Student: The target is a DOMON domain-containing protein from Trifolium.

Target sequence: MVSNMLRLVLCLLVLNSLHLTSSAQRCKEYHFPAHKVYDNCKDLPRLSSFLHWTYSEATGNLDIAFRHTEIASNRWVAWAINPKNNTNNAMIGAQALVAIPQSNGNAKVYTSSITSYDINLKNRSNIIYDYIGLISTYQNSEVVIYATLTLPIGTKSLVHLWQDGPLVASVPQKHELDYAHLHSKEVLHLV

Starting binder: MDPALMAEYLAAKAEDRRLRALLERRPGWAPGPPLTDEEFAETQREQDANEERIRELIRQADRSA

A model of the two together, with the target as the first chain:
């Protein structure tokens, strides 16, 4: 009798705790596998996205995890940088990392250098930055893109862009033209 | 950065590019015959070890900065 009442109370406390956790999502509460920790993170203003990063000024290495949450498996996801100092026309010259969800908890990831507004993310192309550790996952409706990009020594800021769009027969198609998809870019201050 | 540390770092980065080029031999990505399954597994192990080396060299550079 008392045990059943205690079980009910514990169940209600767990449900309430889950509700509070889901209503207070912030990047600092996120824990990566294998105890990976980044020095910095930011809740990005659009597309349910987050950036985590560690910047080595001595080597120019920018170590990132970009997270796009609440994404269906029939969509591509991208994170990109541009060495510009403002967001105007920042898609042109963007150096992108493109992820395509796969079954089994993985995502296919590849580089793409964007040269026009007629964006062709179907084909891999080289980016201007050297990099290591380019991998991506898709679990719990979340894409994560991991990479370490080597920037020019002395880089203090950059423009970054994030995006998602539809897949048709596993081929990336142009993203939607709503406000959120058109404005998912900002200046990132590394120092 | 200490010049000797820089030389080791640049050498490890060059090795990363070499190993990545081998692992990326696939139709539509990079030219050349794909690695066999055994060659791919060995090359991947070399790449994983070299990535760990690069991350350690970055940490050393940060400590001496």
């Amino acid at each position: 009798m008392v045990s059943n009442m205690l079980r009910l109370v514990l169940c209600l406390l767990v449900l309430n705790s889950l509700h509070l956790t889901s209503s207070a999502q912030r990047c600092k509460e996120y824990h990566f596998p294998a105890h990976k920790v980044y020095d910095n993170c930011k809740d990005l203003p659009r597309l349910s996205s987050f950036l985590h990063w560690t910047y080595s000024e001595a080597t120019g290495n920018l170590d990132i995890a970009f997270r796009h949450t609440e994404i269906a498996s029939n969509r591509w996801v991208a994170w990109a940088i541009n060495p510009k100092n403002n967001t105007n026309n920042a898609m042109i010259g963007a150096q992108a990392l493109v992820a395509i969800p796969q079954s089994n908890g993985n995502a296919k990831v590849y580089t793409s250098s964007i040269t026009s507004y007629d964006i062709n993310l179907k084909n891999r192309s080289n980016i201007i930055y050297d990099y290591i550790g380019l991998i991506s996952t898709y679990q719990n409706s979340e894409v994560v893109i991991y990479a370490t990009l080597t920037l020019p020594i002395g880089t203090k800021s950059l423009v970054h862009l994030w995006q998602d769009g539809p897949l048709v027969a596993s081929v990336p198609q142009k993203h939607e033209l709503d406000y959120a998809h058109l404005h998912s870019k900002e200046v990132l201050h590394l120092v | 950065m200490d010049p000797a540390l820089m030389a080791e770092y640049l050498a490890a980065k060059a090795e990363d590019r070499r190993l990545r080029a081998l692992l990326e031999r696939r139709p539509g990505w990079a030219p050349g015959p794909p690695l066999t399954d055994e060659e791919f597994a060995e090359t991947q192990r070399e790449q994983d070890a070299n990535e760990e080396r690069i991350r350690e060299l970055i940490r050393q550079a940060d400590r001496s900065a």

Tutor: Every structure and binding change here is predicted, not measured.

Student: Should I prioritize a design replacing Tyr9 with Gln?

Tutor: No, predicted binding falls sharply. Tyr9, in the binder's first helix, hydrogen-bonds to the target's Asn61. Glutamine can hydrogen-bond too, but may lack the reach and rigidity, and the complex becomes uncertain. The starting design stays the incumbent, our best so far.

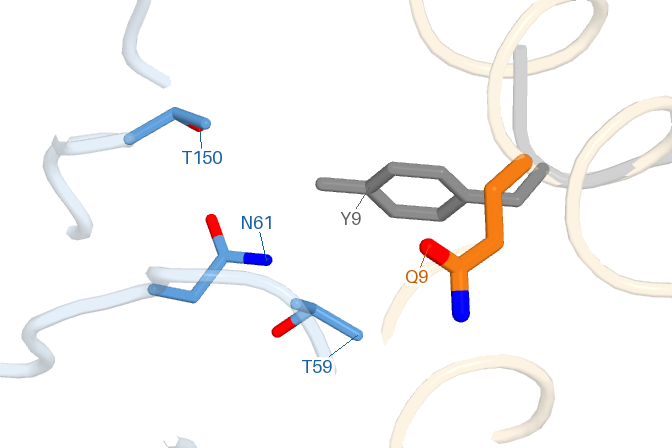
Tyr9 to Gln overlaid on the starting pose near Thr59, Asn61 and Thr150, with the old side chain gray, the new orange and the target blue. In every panel, a dashed line is a polar contact in that particular model; the text counts only contacts that most of the models share.

Student: Is Tyr9 to Glu worth pursuing?

Tutor: No, it is predicted to bind far worse, with no reliable placement. Glutamate also lacks the ring, so polarity alone seems insufficient beside the target's Asn61.

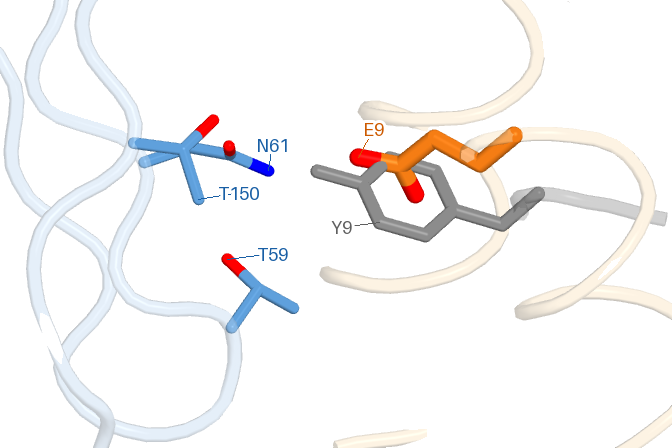
Tyr9 to Glu near the target's Asn61 and Thr150.

Student: I'm worried Lys13 to Arg with Glu24 to Ala might wreck binding. Should I be?

Tutor: Yes, binding is predicted to worsen greatly. In the first helix, Lys13 salt-bridges to the target's Asp130 and hydrogen-bonds to Thr150, while Glu24 pairs with the target's Arg124. Arginine is bulkier than lysine, and alanine cannot form a salt bridge. Either could explain why no dependable complex emerges.

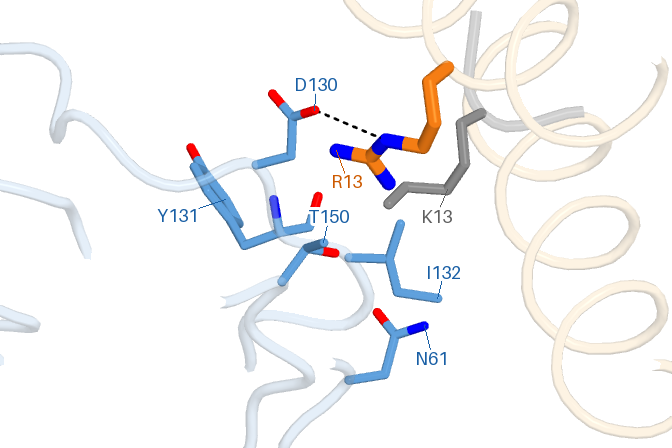
Lys13 to Arg near the target's Asp130 and Thr150.

Student: Does Ala61 to Leu with Ser64 to Thr lose affinity?

Tutor: No, it gains predicted affinity and becomes the incumbent. Near the second helix's end, Ala61 only grazes the target's Ala58 and Thr59, whereas the larger leucine rests against Thr59. Position 64 makes no lasting contact either way. The binder's loop residue Trp29 also gains contact with the target's Lys108, while Ile58 leaves Thr59. Leucine plausibly helps, but it isn't tested alone.

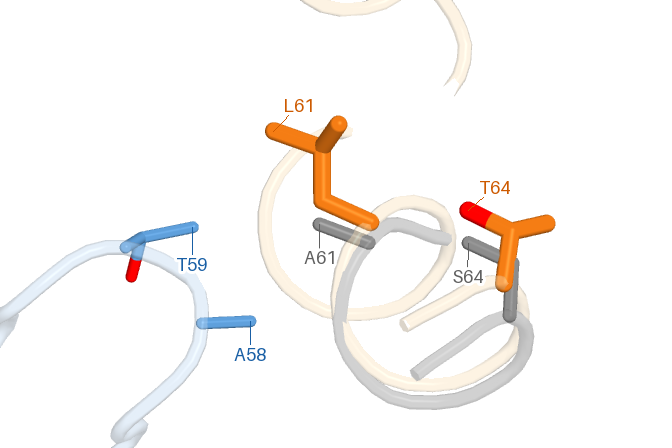
Ala61 to Leu and Ser64 to Thr, with the target's Ala58 and Thr59.

Student: Might Arg20 to His with Glu51 to Asp bind more poorly?

Tutor: Yes, much poorer binding is expected, with no trustworthy pose. Arg20, in the first helix, salt-bridges to the target's Asp130, lies against Tyr131 and hydrogen-bonds to its backbone. Histidine is shorter and mostly neutral. Glu51, in the second helix, only brushes the target's Gly133, so I suspect position 20 more.

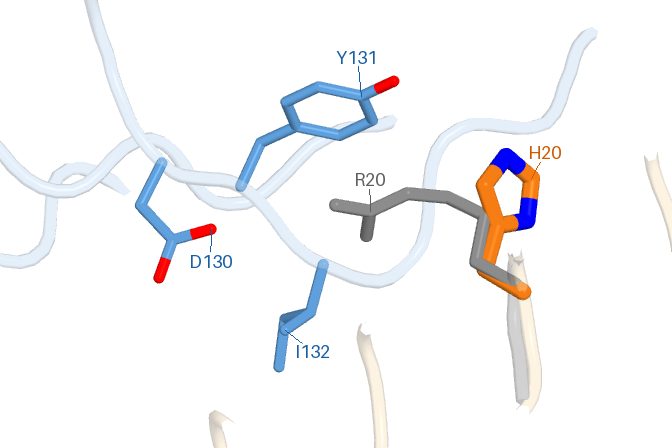
Arg20 to His overlaid on the incumbent's pose near the target's Asp130 and Tyr131.

Student: Should I prioritize Ala12 to Leu?

Tutor: Yes, predicted binding rises, making this the incumbent. Neither residue at this first-helix position touches the target consistently. The binder's Glu24 and Arg55 do gain packing against the target's Arg124 and Ile132, respectively, but the contacts don't show why.

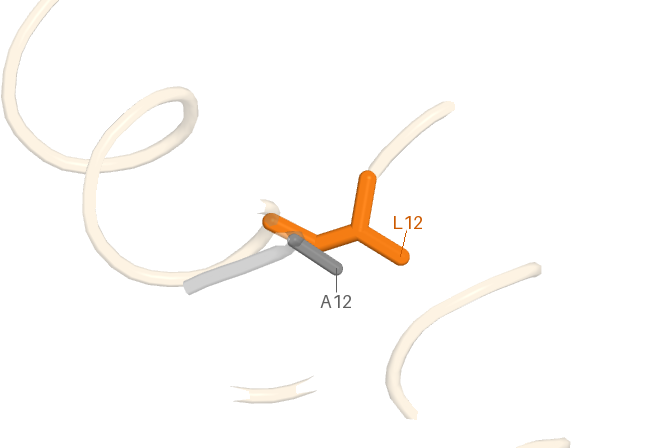
Ala12 to Leu, with no target residue close enough to draw.

Student: Is Lys13 to Met worth pursuing?

Tutor: No, it is predicted to bind far worse, and its placement is uncertain. Lysine touches the target's Ile132 while bonding to Asp130 and Thr150. Methionine is similarly slender but lacks the charged tip, which probably matters.

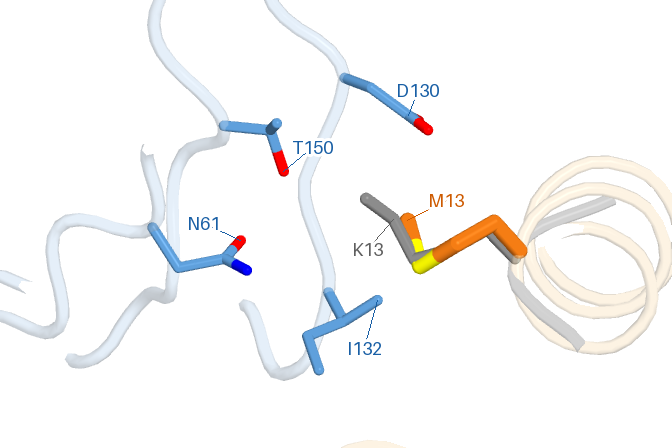
Lys13 to Met overlaid on the incumbent's pose near the target's Asp130, Ile132 and Thr150.

Student: Should I worry about Tyr9 to Glu with Arg20 to Leu?

Tutor: Yes, predicted binding worsens severely, leaving no convincing complex. Leucine cannot supply arginine's polar bonds to the target's Asp130 and Tyr131. But Glu9, which removes the tyrosine facing Asn61, already fares badly alone, so leucine's share is unknown.

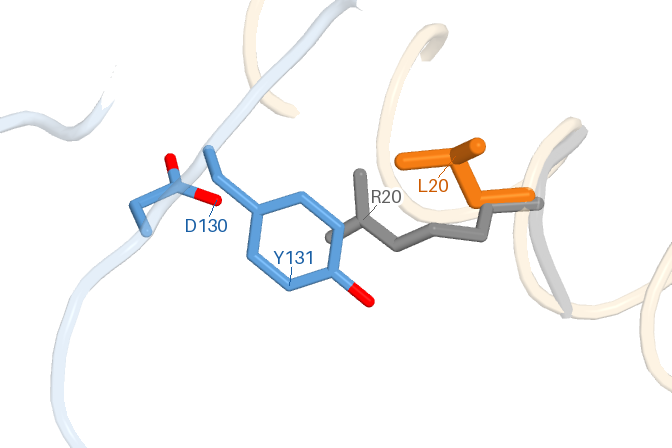
Arg20 to Leu overlaid on the incumbent's pose near the target's Asp130 and Tyr131.

Student: Does Arg20 to Asn lose affinity?

Tutor: Yes, much of the predicted affinity is lost. The short, neutral asparagine hardly reaches the target's Tyr131, and the hydrogen bonds there vanish along with the Asp130 salt bridge. The binder's Arg55 also loses the target's Asp63 and Ile132, though Glu51 gains Ile132. Position 20 seems to need length and positive charge.

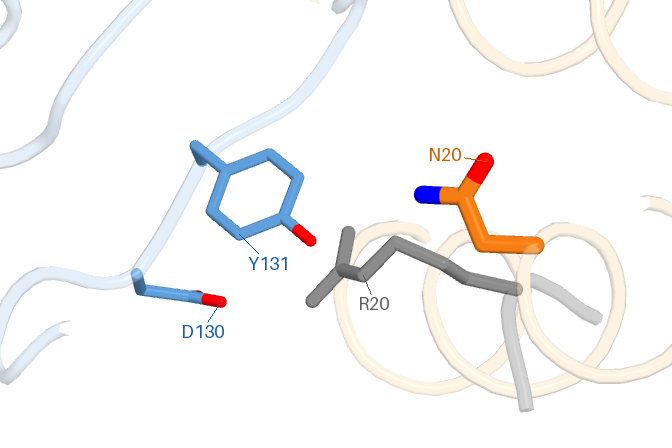
Arg20 to Asn near the target's Asp130 and Tyr131.

Student: Might Lys13 to Met with Gln60 to Glu bind more poorly?

Tutor: Yes, poorer binding is expected. Methionine lies against the target's Asp130 and Ile132, but without lysine's salt bridge or its hydrogen bond to Thr150. Position 60, in the second helix, has no stable contact before or after. The drop is milder than with Met13 alone, which the contacts don't clearly explain.

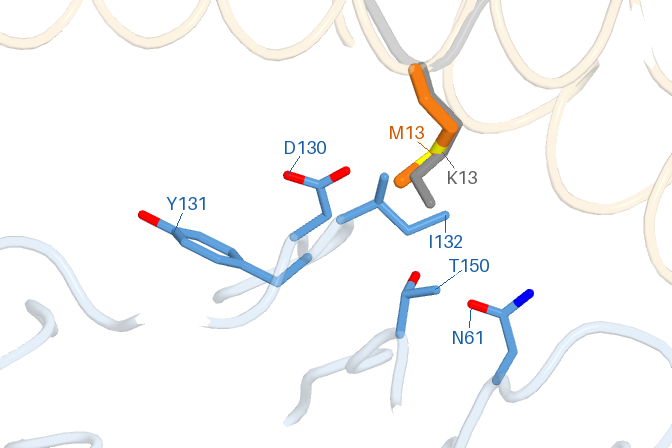
Lys13 to Met near the target's Asp130, Ile132 and Thr150.

Student: Should I prioritize Glu51 to Pro with Arg55 to Ile?

Tutor: No, predicted binding falls steeply, and no pose is reliable. In the second helix, Glu51 skims the target's Ile132 and Gly133, while Arg55 touches Ile132, salt-bridges to Asp63 and hydrogen-bonds to Thr148. Isoleucine cannot make those polar bonds, and proline may kink the helix. Either could be responsible.

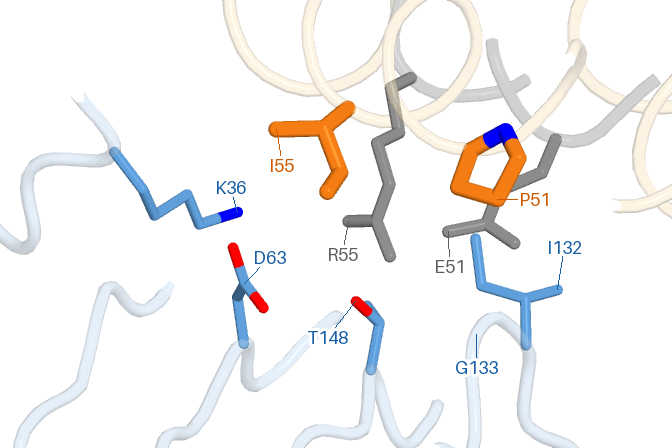
Glu51 to Pro and Arg55 to Ile near the target's Asp63, Ile132, Gly133 and Thr148.

Student: Is Arg17 to Tyr with Ile58 to Asn worth pursuing?

Tutor: No, it is predicted to bind far worse, with an uncertain complex. Arg17, in the first helix, salt-bridges to the target's Asp130, and Ile58, in the second, sits against Asn61. Tyrosine removes a charge and asparagine removes hydrophobic bulk, but their effects can't be separated.

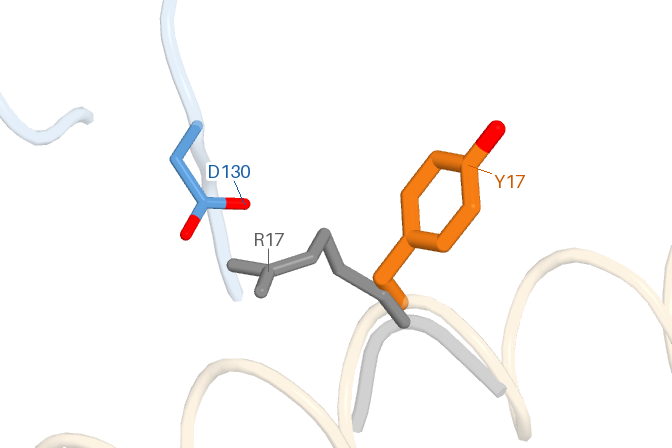
Arg17 to Tyr overlaid on the incumbent's pose near the target's Asp130.

Student: I'm worried Glu24 to Asp might wreck binding. Should I be?

Tutor: Yes, binding is predicted to worsen, though not drastically. Aspartate keeps the salt bridge to the target's Arg124 but no longer packs against it, and the binder's Arg55 slips off Ile132. Glutamate's extra carbon seems to matter.

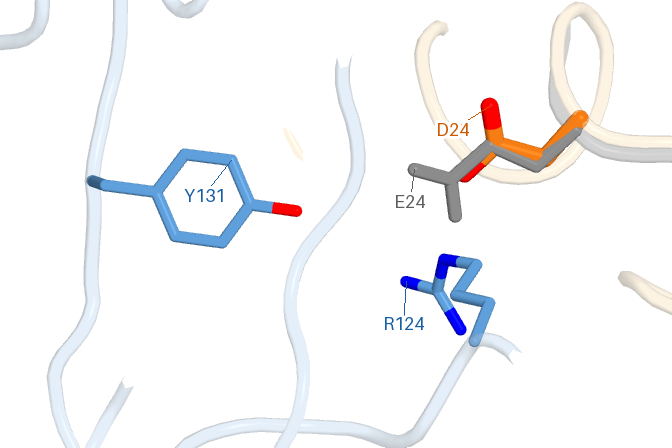
Glu24 to Asp near the target's Arg124 and Tyr131.

Student: Does Glu46 to Gln lose affinity?

Tutor: No, predicted affinity is about the same. Neither side chain at this second-helix position engages the target consistently, so the charge appears dispensable. The incumbent keeps Glu46.

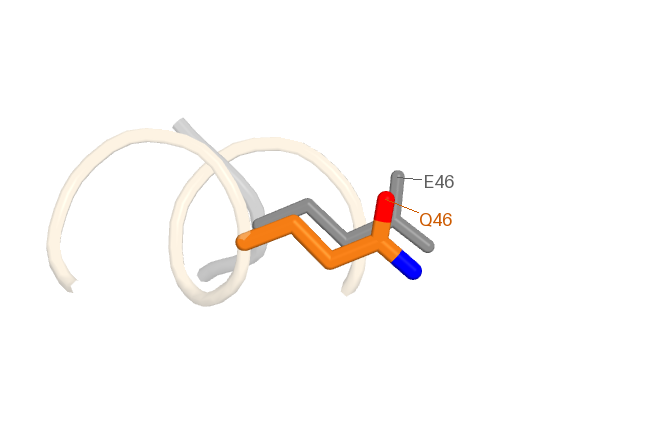
Glu46 to Gln, with no target residue close enough to draw.

Student: Might Tyr9 to Phe with Glu24 to Asp bind more poorly?

Tutor: Yes, far poorer binding is expected. Phenylalanine leans on the target's Thr59 but has no hydroxyl for Asn61. Asp24 again keeps only its salt bridge to Arg124, and the binder's Arg20 loses its bridge to Asp130. Since Asp24 alone costs less, the tyrosine hydroxyl probably matters.

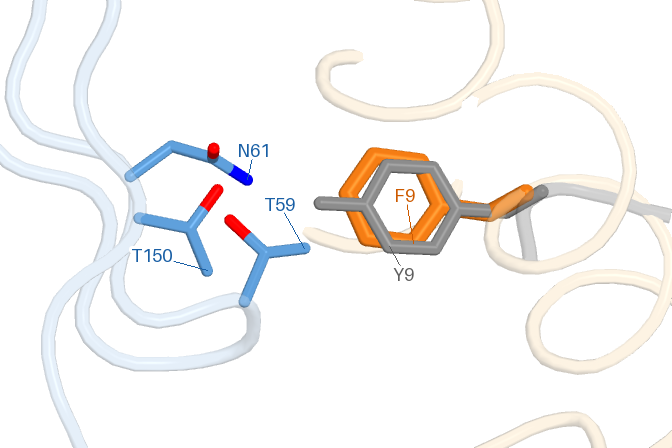
Tyr9 to Phe near the target's Thr59 and Asn61.

Student: Should I prioritize Asp16 to His with Asn50 to Ala?

Tutor: Yes, predicted binding rises, and this becomes the incumbent. In the first helix, histidine touches the target's Ile132 as aspartate does, but without a negative charge near Asp130. Position 50 has no regular contact either way, though alanine may stabilize the second helix. The binder's Glu51 gains packing with Ile132, while Arg55 loses its bonds to the target's Asp63 and Thr148 and moves away from the like-charged Lys36. Neither replacement can take sole credit.

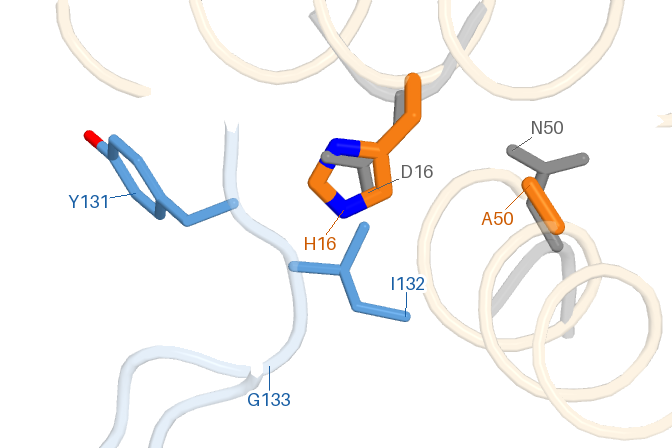
Asp16 to His and Asn50 to Ala, with the target's Tyr131, Ile132 and Gly133.

Student: Is His16 to Phe with Arg55 to Ile worth pursuing?

Tutor: No, it is predicted to bind far worse. Phenylalanine keeps histidine's contact with the target's Ile132, but the shorter isoleucine scarcely reaches that residue, which arginine lies against. Both designs containing Ile55 fare badly, though neither isolates it.

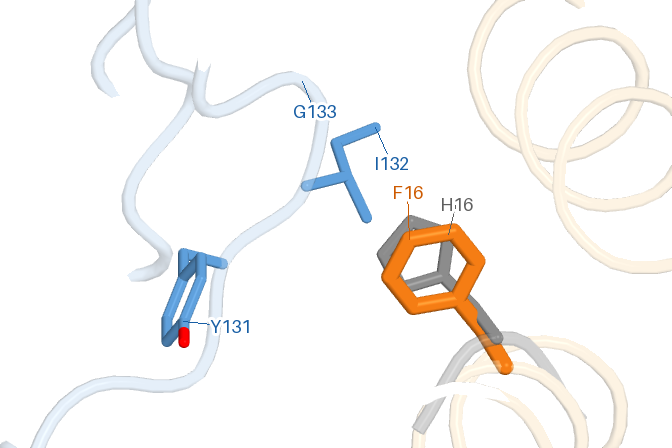
His16 to Phe near the target's Tyr131, Ile132 and Gly133.

Student: Which design is best overall?

Tutor: The incumbent, carrying Ala12 to Leu, Asp16 to His, Asn50 to Ala, Ala61 to Leu and Ser64 to Thr. It is predicted to bind far better than the start, with a confidently modelled interface.

Final binder: MDPALMAEYLALKAEHRRLRALLERRPGWAPGPPLTDEEFAETQREQDAAEERIRELIRQLDRTA

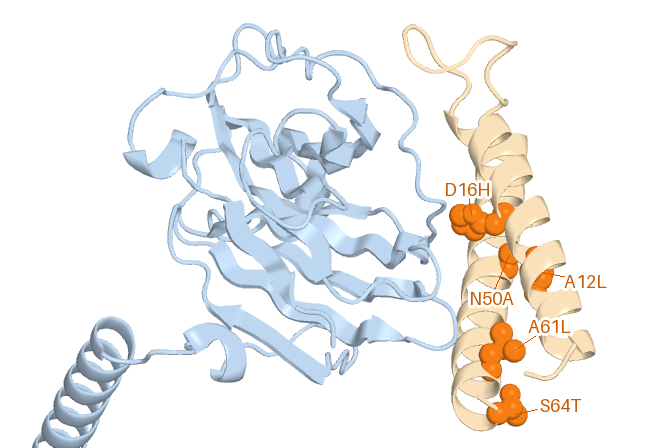
The final complex, with the target pale blue, the binder pale orange and side chains that differ from the start as orange spheres.

Student: What does this target want from a binder?

Tutor: The predictions favor positive side chains around the target's Asp130: Lys13, which also bonds to Thr150, Arg20, which also holds Tyr131, and, less certainly, Arg17. They favor tyrosine at 9 for the target's Asn61, and glutamate over aspartate at 24 for Arg124.

Packing completes the modelled interface. The binder's His16, Glu51, Ile54 and Arg55 surround the target's Ile132, Ile58 meets Asn61, and Leu61 meets Thr59. The binder's Trp29 spans Lys108, Tyr110 and Arg124, and Asp62 hydrogen-bonds to Ser56, though Trp29, Ile54 and Asp62 are never varied. Leucine at 12 is favored without any steady contact.

The predictions argue against losing the ring or hydroxyl at 9, neutralizing 13 or 20, and shortening 20 or 24. More tentatively, they disfavor isoleucine at 55 and proline within the second helix.